Mutating a minibinder against a GGDEF domain

The target is a GGDEF domain-containing protein from Bacillales.

Target sequence: MPFTVILVDIEFFKKVNDTYGHHNGDQLLMHVIKVCQTQLKEGMLFTRYGGEEFVLALKGRTGLEGEELANQLRRHVEARPLITTEGVISVTLSSGVAEATKATEETLYQLLNKADQALYSAKREGRNQVRVYSEIIYLTNLN

Starting binder: MSEEKIPGTPLSLVIEGETFTLEKEEPVPKAEFERLQDVAFRLLTADVFDEDVTEEEKEEIKKELQKLIDELQ

Structure prediction before any mutation:
């Protein structure tokens, strides 16, 4: 069966705390967490993944399904700024997606590392986007 | 840098019709939270990467997961 992981990063969260204070930053964090939790279905795990990142792990779902979910989360957060007594707070998400199939001998650690590479690409290439790890090599030496 | 001050240490797992959730806003001890995450991933992946995990073994993992959640709440 397919197994997919999504690493999600909240863009510039420290700046939100610095600009709007920790209470508003906490409210924003809880807003993003709630959005992710409302999308949980059978075979899904949502948890903190180091630093300022979260992971969703999707049992029985493909990388394409993971990309769709990650974009759905991204669009929801972007479209629904947090309204506070001190102002309107907007943030965006970047995500990296990686799929392992039942035919692979991959460890969970290797799969998460692939998702992290995809996340890194999403952040380097403009943020506010989802990247899916691909074994197909395009000439990435366009430095 | 700010991970110790980030409120909420979310973990939610939906598996075999059951839901396991840590809903603590305060930071929890890092080593204990990492153990909780390891157990949750082990349960989720029990029949993905390992073919020989029995229903009895899965039930023991579920008990361990719930125990760790209870200790951190």
């Amino acid at each position: 069966m397919p197994f997919t992981v999504i690493l999600v990063d909240i863009e510039f969260f420290k700046k939100v705390n610095d600009t709007y204070g920790h209470h508003n930053g906490d409210q924003l964090l809880m807003h993003v967490i709630k959005v992710c939790q409302t999308q949980l279905k059978e075979g899904m795990l949502f948890t903190r993944y180091g630093g300022e990142e979260f992971v969703l792990a999707l049992k029985g779902r493909t990388g394409l399904e993971g990309e769709e979910l990650a974009n759905q989360l991204r669009r929801h957060v972007e479209a629904r700024p947090l309204i506070t007594t001190e102002g309107v707070i907007s943030v965006t998400l970047s995500s990296g997606v990686a799929e392992a199939t039942k035919a692979t001998e991959e460890t969970l650690y290797q799969l998460l590392n692939k998702a992290d590479q995809a996340l890194y690409s999403a952040k380097r290439e403009g943020r506010n986007q989802v990247r899916v790890y691909s074994e197909i090599i395009y000439l990435t030496n366009l430095n | 840098m700010s991970e110790e001050k980030i409120p909420g240490t979310p973990l939610s797992l939906v598996i075999e019709g059951e839901t396991f959730t840590l809903e603590k806003e305060e930071p929890v001890p890092k080593a204990e939270f990492e153990r909780l995450q390891d157990v949750a991933f082990r349960l989720l992946t029990a029949d993905v990467f390992d073919e020989d995990v029995t229903e009895e073994e899965k039930e023991e993992i579920k008990k361990e997961l719930q125990k760790l959640i209870d200790e951190l709440q």

Every structure and binding outcome here is a computed prediction, not a measurement.

The first mutant carries Pro10Ala and Val14Ile in the binder's first strand, where Pro10 touches target Ile33, Phe46 and Phe54, and Val14 touches target Lys41 and Glu42. How does this pair look for binding?

Prediction: Promising; binding improves. Ala10 keeps only Ile33 of those partners, while Ile14 also reaches target Leu40, perhaps adding hydrophobic burial. Both mutations enter the parent sequence, the best design so far.

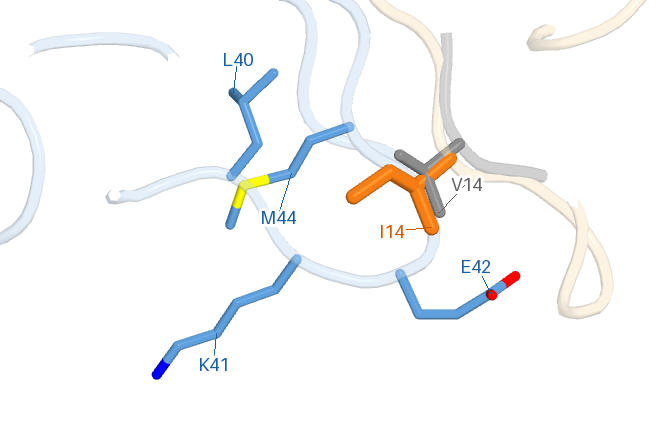
Val14Ile beside target Leu40, Lys41, Glu42 and Met44, with the old side chain gray, the new one orange and target residues blue. In every panel, a dashed line is a polar contact in that particular model; a bond that most other predictions lack is treated as absent in the text.

Next come Ile15Lys, Glu16Lys, Asp47Tyr and Phe49Arg. Binder Ile15 grazes the target, and Glu16's backbone bonds to target Glu42. In the binder's helix, Asp47 pairs with target Lys59 and Phe49 touches target Phe3. Do these weaken or strengthen binding?

Prediction: They weaken it greatly. No reliable pose emerges, so contacts cannot explain the loss.

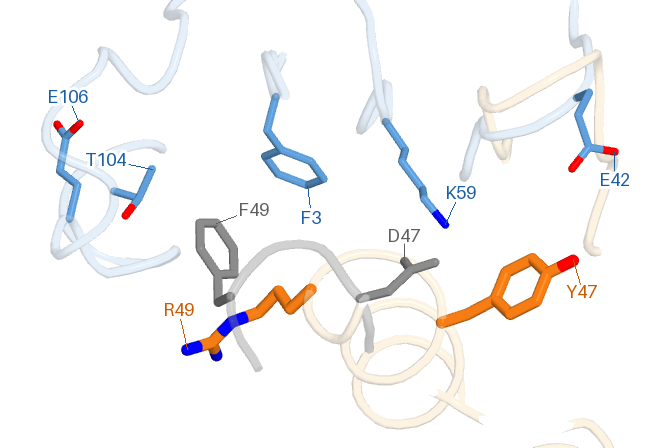
Phe49Arg and Asp47Tyr, laid onto the parent's pose, near target Phe3, Glu42, Lys59, Thr104 and Glu106.

Binder Leu11 rests on target Leu45 and Thr47, and Glu23, in the second strand, on target Met30, Ile33 and Lys34. Should I expect Leu11Tyr with Glu23Asp to boost binding?

Prediction: No, expect a steep decline. Tyr11 loses Thr47, and the shorter Asp23 makes no lasting contact. Either could be responsible.

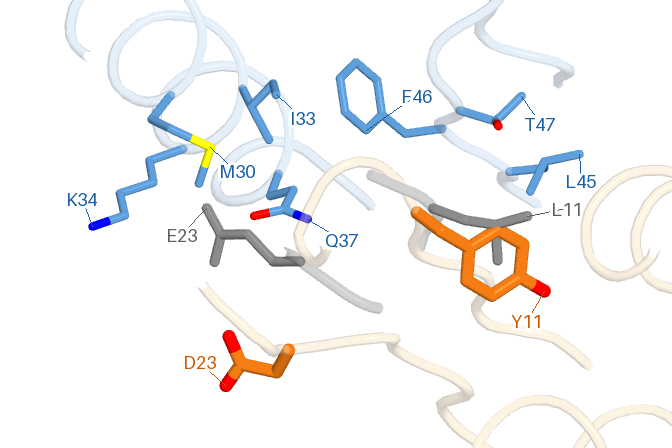
Leu11Tyr and Glu23Asp near target Met30, Ile33, Lys34, Leu45 and Thr47.

The binder's loop residues Pro7 and Gly8 make backbone bonds to target Arg48, Ser12 hydrogen-bonds to target Gln37, and Phe49 touches target Phe3. How do Pro7Ala, Gly8Pro, Ser12Val and Phe49Leu look?

Prediction: Promising; binding improves. Pro8 nestles against target Asp26, Leu29 and Met30, Val12 against target Gln37 and Leu40, and Leu49 against target Ala103. Extra packing and a stiffer loop may help, though no mutation can take sole credit. All four join the parent sequence.

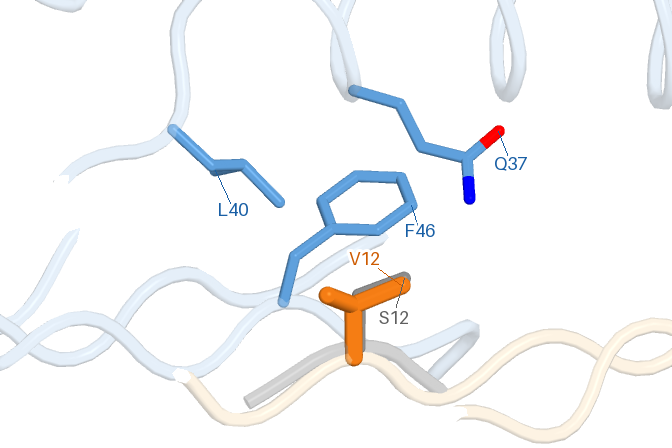
Ser12Val beside target Gln37, Leu40 and Phe46.

Binder Leu11 covers target Leu45 and Thr47, while the helix's Leu44 lies among target Phe3, Gly43, Leu45, Ala57 and Lys59. Do Leu11Met and Leu44Glu weaken or strengthen binding?

Prediction: Neither; it holds steady, and the parent sequence stays. Met11 keeps both partners. Glu44 retains much of the packing and bonds to target Lys59's backbone, possibly offsetting the loss of binder Asp47's salt bridge.

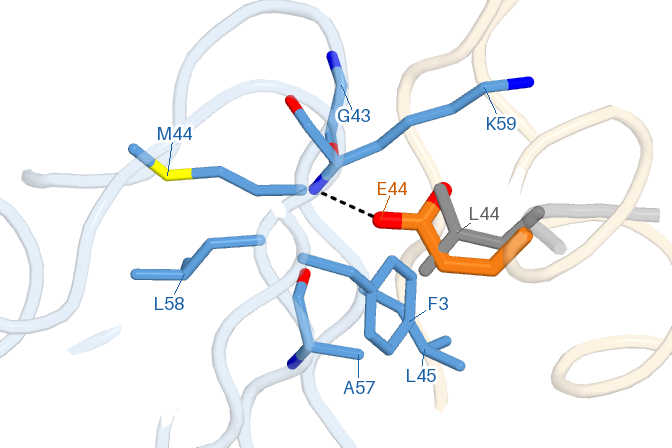
Leu44Glu among target Phe3, Leu45, Ala57 and Lys59.

Binder Ala10 touches target Ile33, Val12 and Ile14 flank target Leu40, and Thr45 meets target Phe3. Should I expect a boost from Ala10Leu, Val12Ala, Ile14Val and Thr45Arg?

Prediction: No, expect no change. Ala12 gives up its packing, while Leu10 adds target Gln37 and Phe46, and Arg45 reaches target Glu106 and Leu108. Gains and losses may cancel. Val14 also touches target Leu40, so that contact does not require isoleucine.

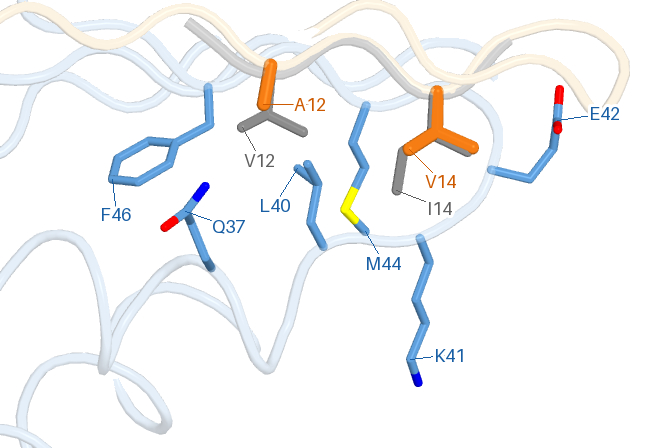
Ile14Val and Val12Ala beside target Gln37, Leu40, Lys41 and Glu42.

Binder Ala7 and Glu16 bind through their backbones, Ala10 touches target Ile33, and Leu11 covers target Leu45 and Thr47. How do Ala7Gly, Ala10Ile, Leu11Phe and Glu16Gln look?

Prediction: Unremarkable, with binding unchanged. The backbone bonds survive, Ile10 spreads toward target Phe46 and Phe54, and Phe11 keeps leucine's partners. Position 11 apparently accepts a nonpolar ring.

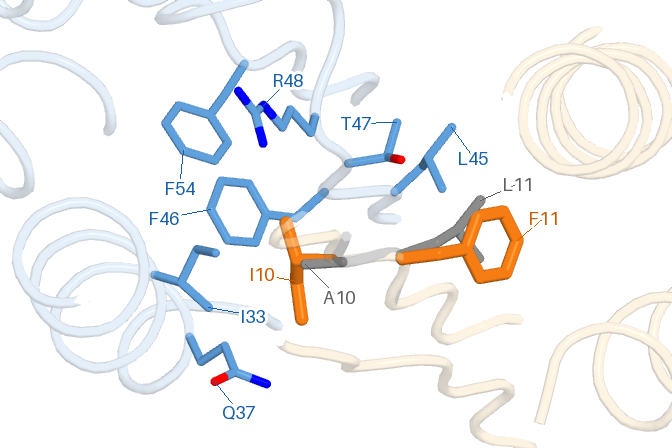
Ala10Ile and Leu11Phe near target Ile33, Leu45, Phe46, Thr47 and Phe54.

Binder Leu11 and Leu44 both lean on target Leu45. Do Leu11Gln and Leu44Tyr weaken or strengthen binding?

Prediction: They weaken it sharply. Tyr44 gains hydrogen bonds to the target backbone, but Gln11 hardly makes contact, and binder Ala10 loses its bonds to target Thr47 and Arg48. A polar residue at 11 may loosen the strand, although the bulky Tyr44 could contribute.

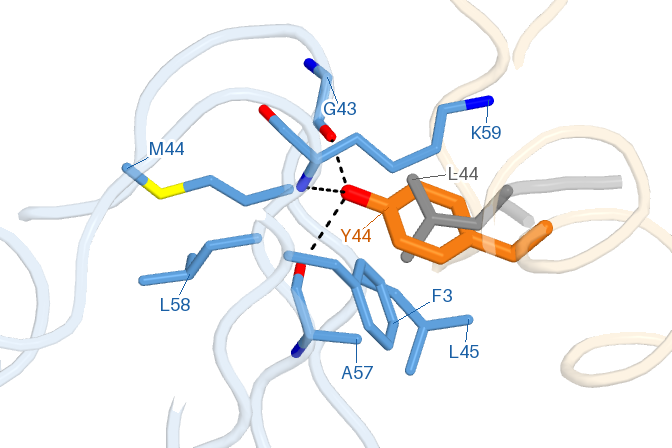
Leu44Tyr among target Phe3, Gly43, Leu45, Ala57 and Lys59.

Binder Val12 touches target Gln37 and Leu40, Glu16 bonds to target Glu42, Glu23 meets target Met30, and Glu51 skims target Thr104. Should I expect Val12Thr, Glu16Asp, Glu23Val and Glu51Pro to boost binding?

Prediction: No, expect about the same. Thr12, shaped like valine, keeps Leu40 and hydrogen-bonds to target Gln37, and Val23 keeps Met30. Asp16 sits near Glu42's like charge and Pro51 makes no lasting contact, with no evident net cost.

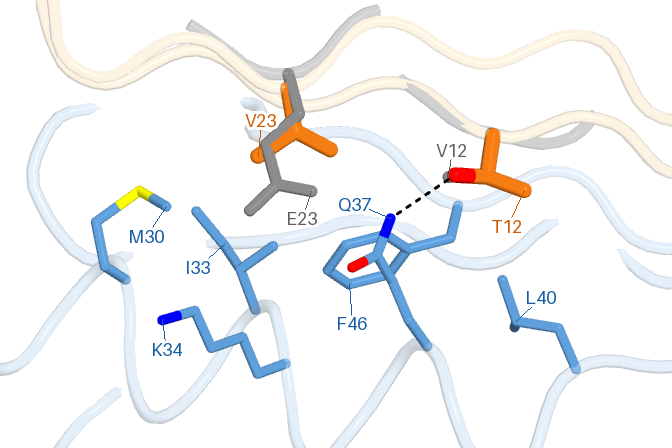
Val12Thr and Glu23Val near target Met30, Gln37, Leu40 and Phe46.

Binder Pro8 rests against the target helix around Leu29, Val12 touches target Leu40, Leu36 has no regular partner, and Leu44 sits by target Phe3. How do Pro8Gly, Val12Ser, Leu36Ala and Leu44Val look?

Prediction: Unremarkable; binding is level. Gly8 and Ser12 shed packing but keep their backbone bonds, and Val44 still touches target Phe3 and Leu45. Undoing two earlier mutations costs little here, which cautions against crediting them alone.

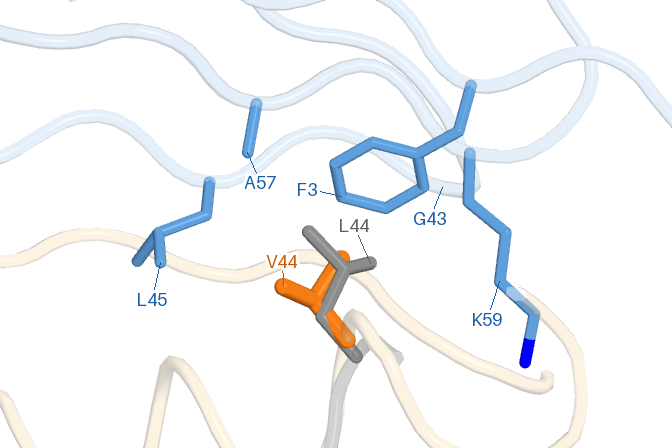
Leu44Val near target Phe3, Leu45, Ala57 and Lys59.

Binder Ile6 touches target Arg48. Along the binder's helix, Phe33 grazes target Thr47 and Arg48, Gln37 hydrogen-bonds to both, and Ala40 meets target Leu45. Do Ile6Val, Phe33Tyr, Gln37Asn and Ala40Val weaken or strengthen binding?

Prediction: They weaken it greatly. Tyr33 bonds to both Thr47 and Arg48, but Asn37 loses Arg48, binder Ala10 loses its bond to Thr47, and binder Asp47 loses its salt bridge. Added bulk at 33 or 40 may shift the helix and strand.

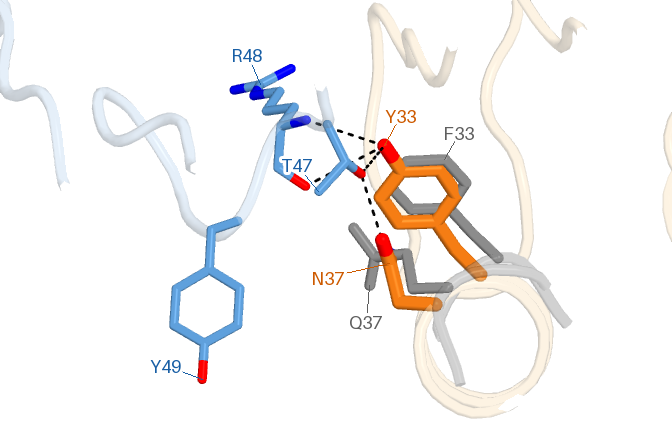
Gln37Asn and Phe33Tyr beside target Thr47, Arg48 and Tyr49.

In the binder's loops, Ala7 bonds to target Arg48 and Glu25 touches target Met30. Should I expect a boost from Ala7Lys and Glu25Phe?

Prediction: No, expect no change. Lys7 forms a salt bridge with target Asp26, and Phe25 stays on Met30. Such charge pairs probably earn little where water competes for them.

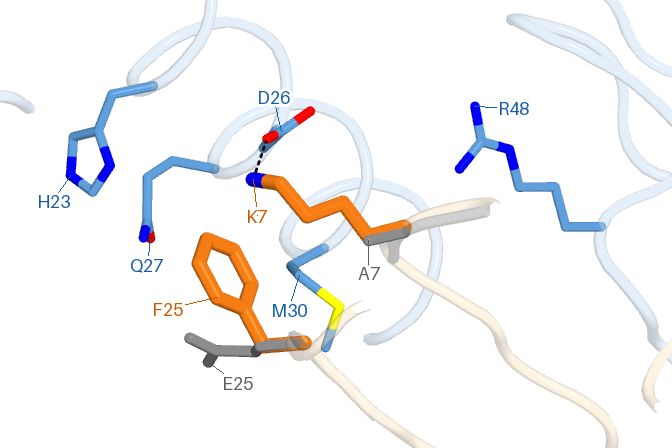
Glu25Phe and Ala7Lys near target Asp26, Gln27, Met30 and Arg48.

Binder Ala7 bonds through its backbone, Ile15 and Thr21 contribute little contact, and Phe41 covers target Leu45, Val55 and Leu108. How do Ala7Gln, Ile15Tyr, Thr21His and Phe41Met look?

Prediction: Unremarkable, with binding unchanged. Gln7 hydrogen-bonds to target Asp26 and His21 to target Gln37, while Tyr15 stays peripheral. Met41 trades Val55 for target Ala57, plausibly an adequate hydrophobic substitute.

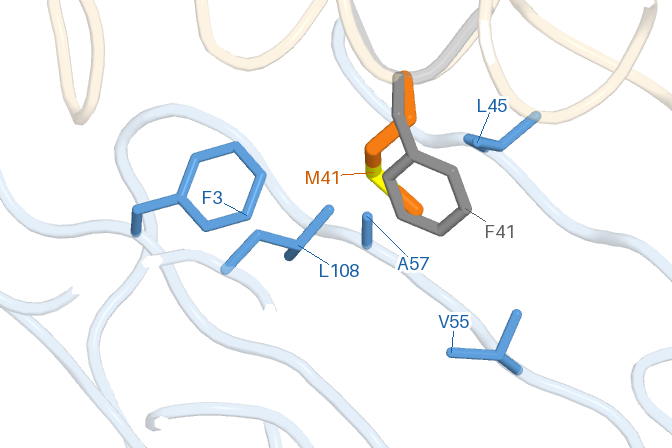
Phe41Met among target Leu45, Val55, Ala57 and Leu108.

Binder Leu13 and Phe41 touch target Leu45, Glu25 touches target Met30, and Asp47 pairs with target Lys59. Do Leu13Met, Glu25Asp, Phe41Trp and Asp47Pro weaken or strengthen binding?

Prediction: They weaken it. Met13 and Asp25 keep their partners, and Trp41 reaches target Phe3, but Pro47 cannot form the salt bridge. Tryptophan may crowd the site, or proline may disturb the helix.

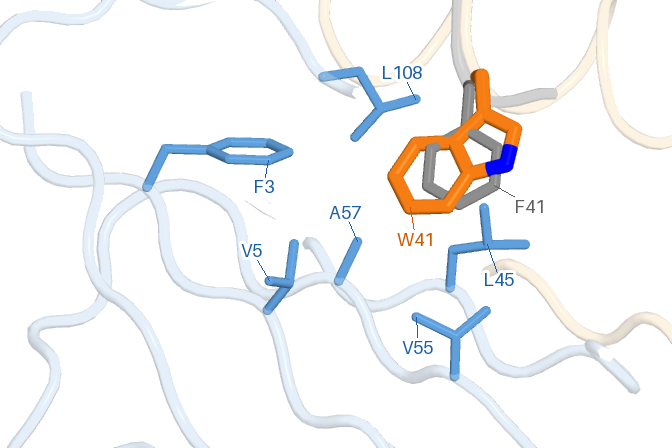
Phe41Trp among target Phe3, Leu45, Val55, Ala57 and Leu108.

Binder Ala10, Val12 and Glu23 face the target helix at Ile33, Gln37 and Met30 respectively, and Asp47 pairs with target Lys59. Should I expect Ala10Leu, Val12Phe, Glu23Asn and Asp47Leu to boost binding?

Prediction: No, expect a decline. Leu10 adds packing and Phe12 keeps its partners, but Asn23 only brushes the target and Leu47 lacks a charge for Lys59. Leu10 was tolerated earlier, so the other three are likelier causes.

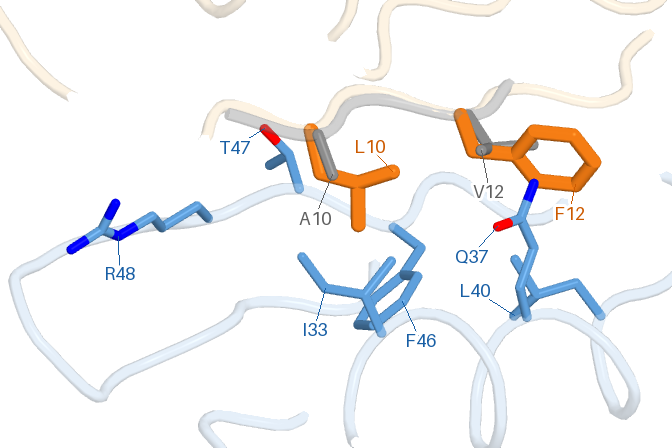
Ala10Leu and Val12Phe near target Ile33, Gln37, Leu40 and Phe46.

Binder Pro8 touches target Leu29 and Met30, Ala10 touches target Ile33, Gln37 bonds to target Thr47 and Arg48, and Leu44 sits by target Phe3. How do Pro8Gln, Ala10Phe, Gln37Thr and Leu44Val look?

Prediction: Unremarkable; binding holds. Thr37 loses its hydrogen bonds, Val44 keeps only Phe3, and Phe10 loses its backbone pairing with Arg48. Gln8 preserves proline's contacts, and Phe10's new packing against target Phe46 and Phe54 may compensate for the losses.

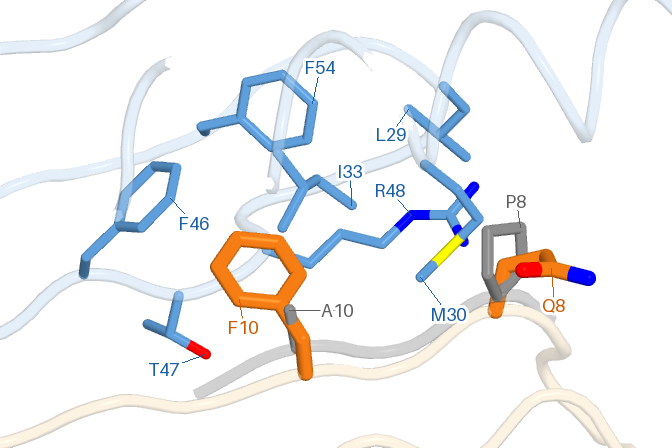
Ala10Phe and Pro8Gln near target Leu29, Met30, Ile33, Phe46 and Phe54.

Binder Phe41 covers target Leu45, Val55 and Leu108, and Asp47 pairs with target Lys59. Do Phe41Asn and Asp47Glu weaken or strengthen binding?

Prediction: Neither; it is steady. Glu47 keeps the salt bridge, while Asn41 scarcely reaches the hydrophobic patch. The contacts do not explain why losing the ring costs so little.

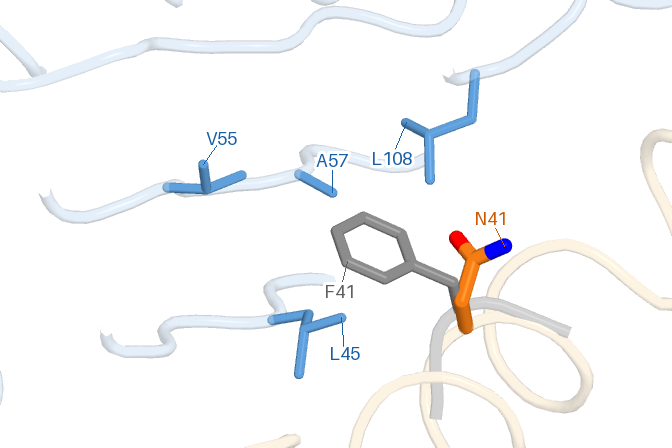
Phe41Asn near target Leu45, Val55, Ala57 and Leu108.

Binder Ala10 touches target Ile33, Glu16 bonds to target Glu42, Glu23 meets target Met30, and Ala40 meets target Leu45. Should I expect a boost from Ala10Ser, Glu16Tyr, Glu23Lys and Ala40Val?

Prediction: No, expect a decline. Ser10, Tyr16 and Val40 keep their partners, while Lys23 shifts to target Ile33 and Gln37. Binder Leu44 loses target Gly43 and Ala57, hinting again that Val40 may displace the helix.

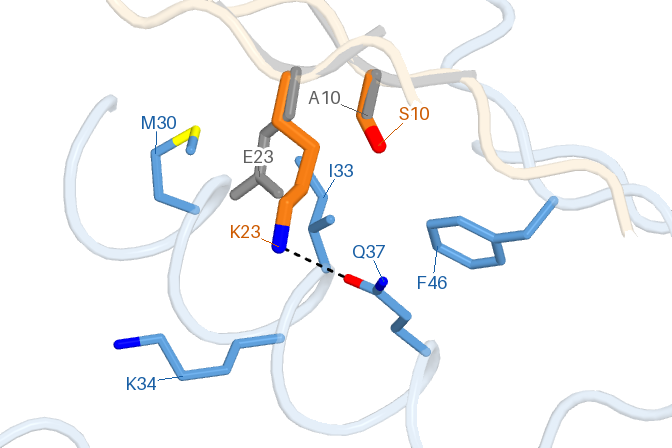
Ala10Ser and Glu23Lys near target Met30, Ile33, Gln37 and Phe46.

The best design is therefore the fourth mutant, carrying Pro7Ala, Gly8Pro, Pro10Ala, Ser12Val, Val14Ile and Phe49Leu. It is predicted to bind far better than the start, with a confidently modelled interface.

Final binder: MSEEKIAPTALVLIIEGETFTLEKEEPVPKAEFERLQDVAFRLLTADVLDEDVTEEEKEEIKKELQKLIDELQ

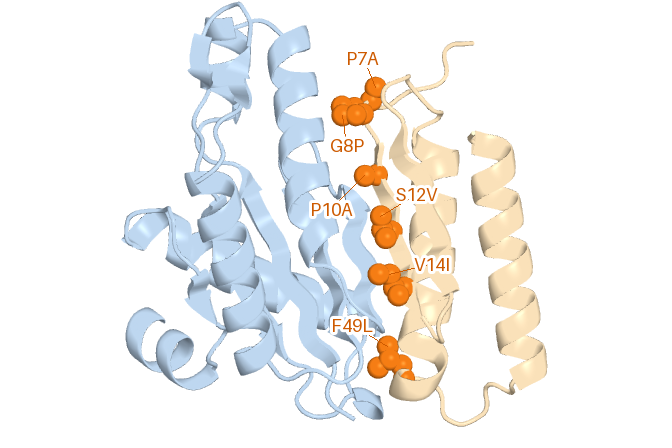
The whole final complex, with the target pale blue, the binder pale orange and side chains that differ from the start as orange spheres.

The predictions favor a binder strand whose backbone, at positions 10, 12 and 14, pairs with the target stretch from Gly43 to Arg48, alongside a helix covering target Phe3 and Leu45. They favor a nonpolar residue at binder position 11, such as leucine, methionine or phenylalanine, and valine or isoleucine at 14. Position 10 accepts hydrophobic side chains of many sizes, 12 suits small ones, and loop positions 7 and 8 are permissive.

In the helix, the predictions favor alanine at 40 and an acid at 47 facing target Lys59, although some mutants lose that salt bridge without penalty. Phe41 and Leu44 supply broad packing but tolerate smaller replacements. The changes to avoid, each seen only alongside other mutations, are tyrosine or glutamine at 11, phenylalanine at 12, valine at 40, tryptophan at 41, tyrosine at 44, and removal of the acid at 47.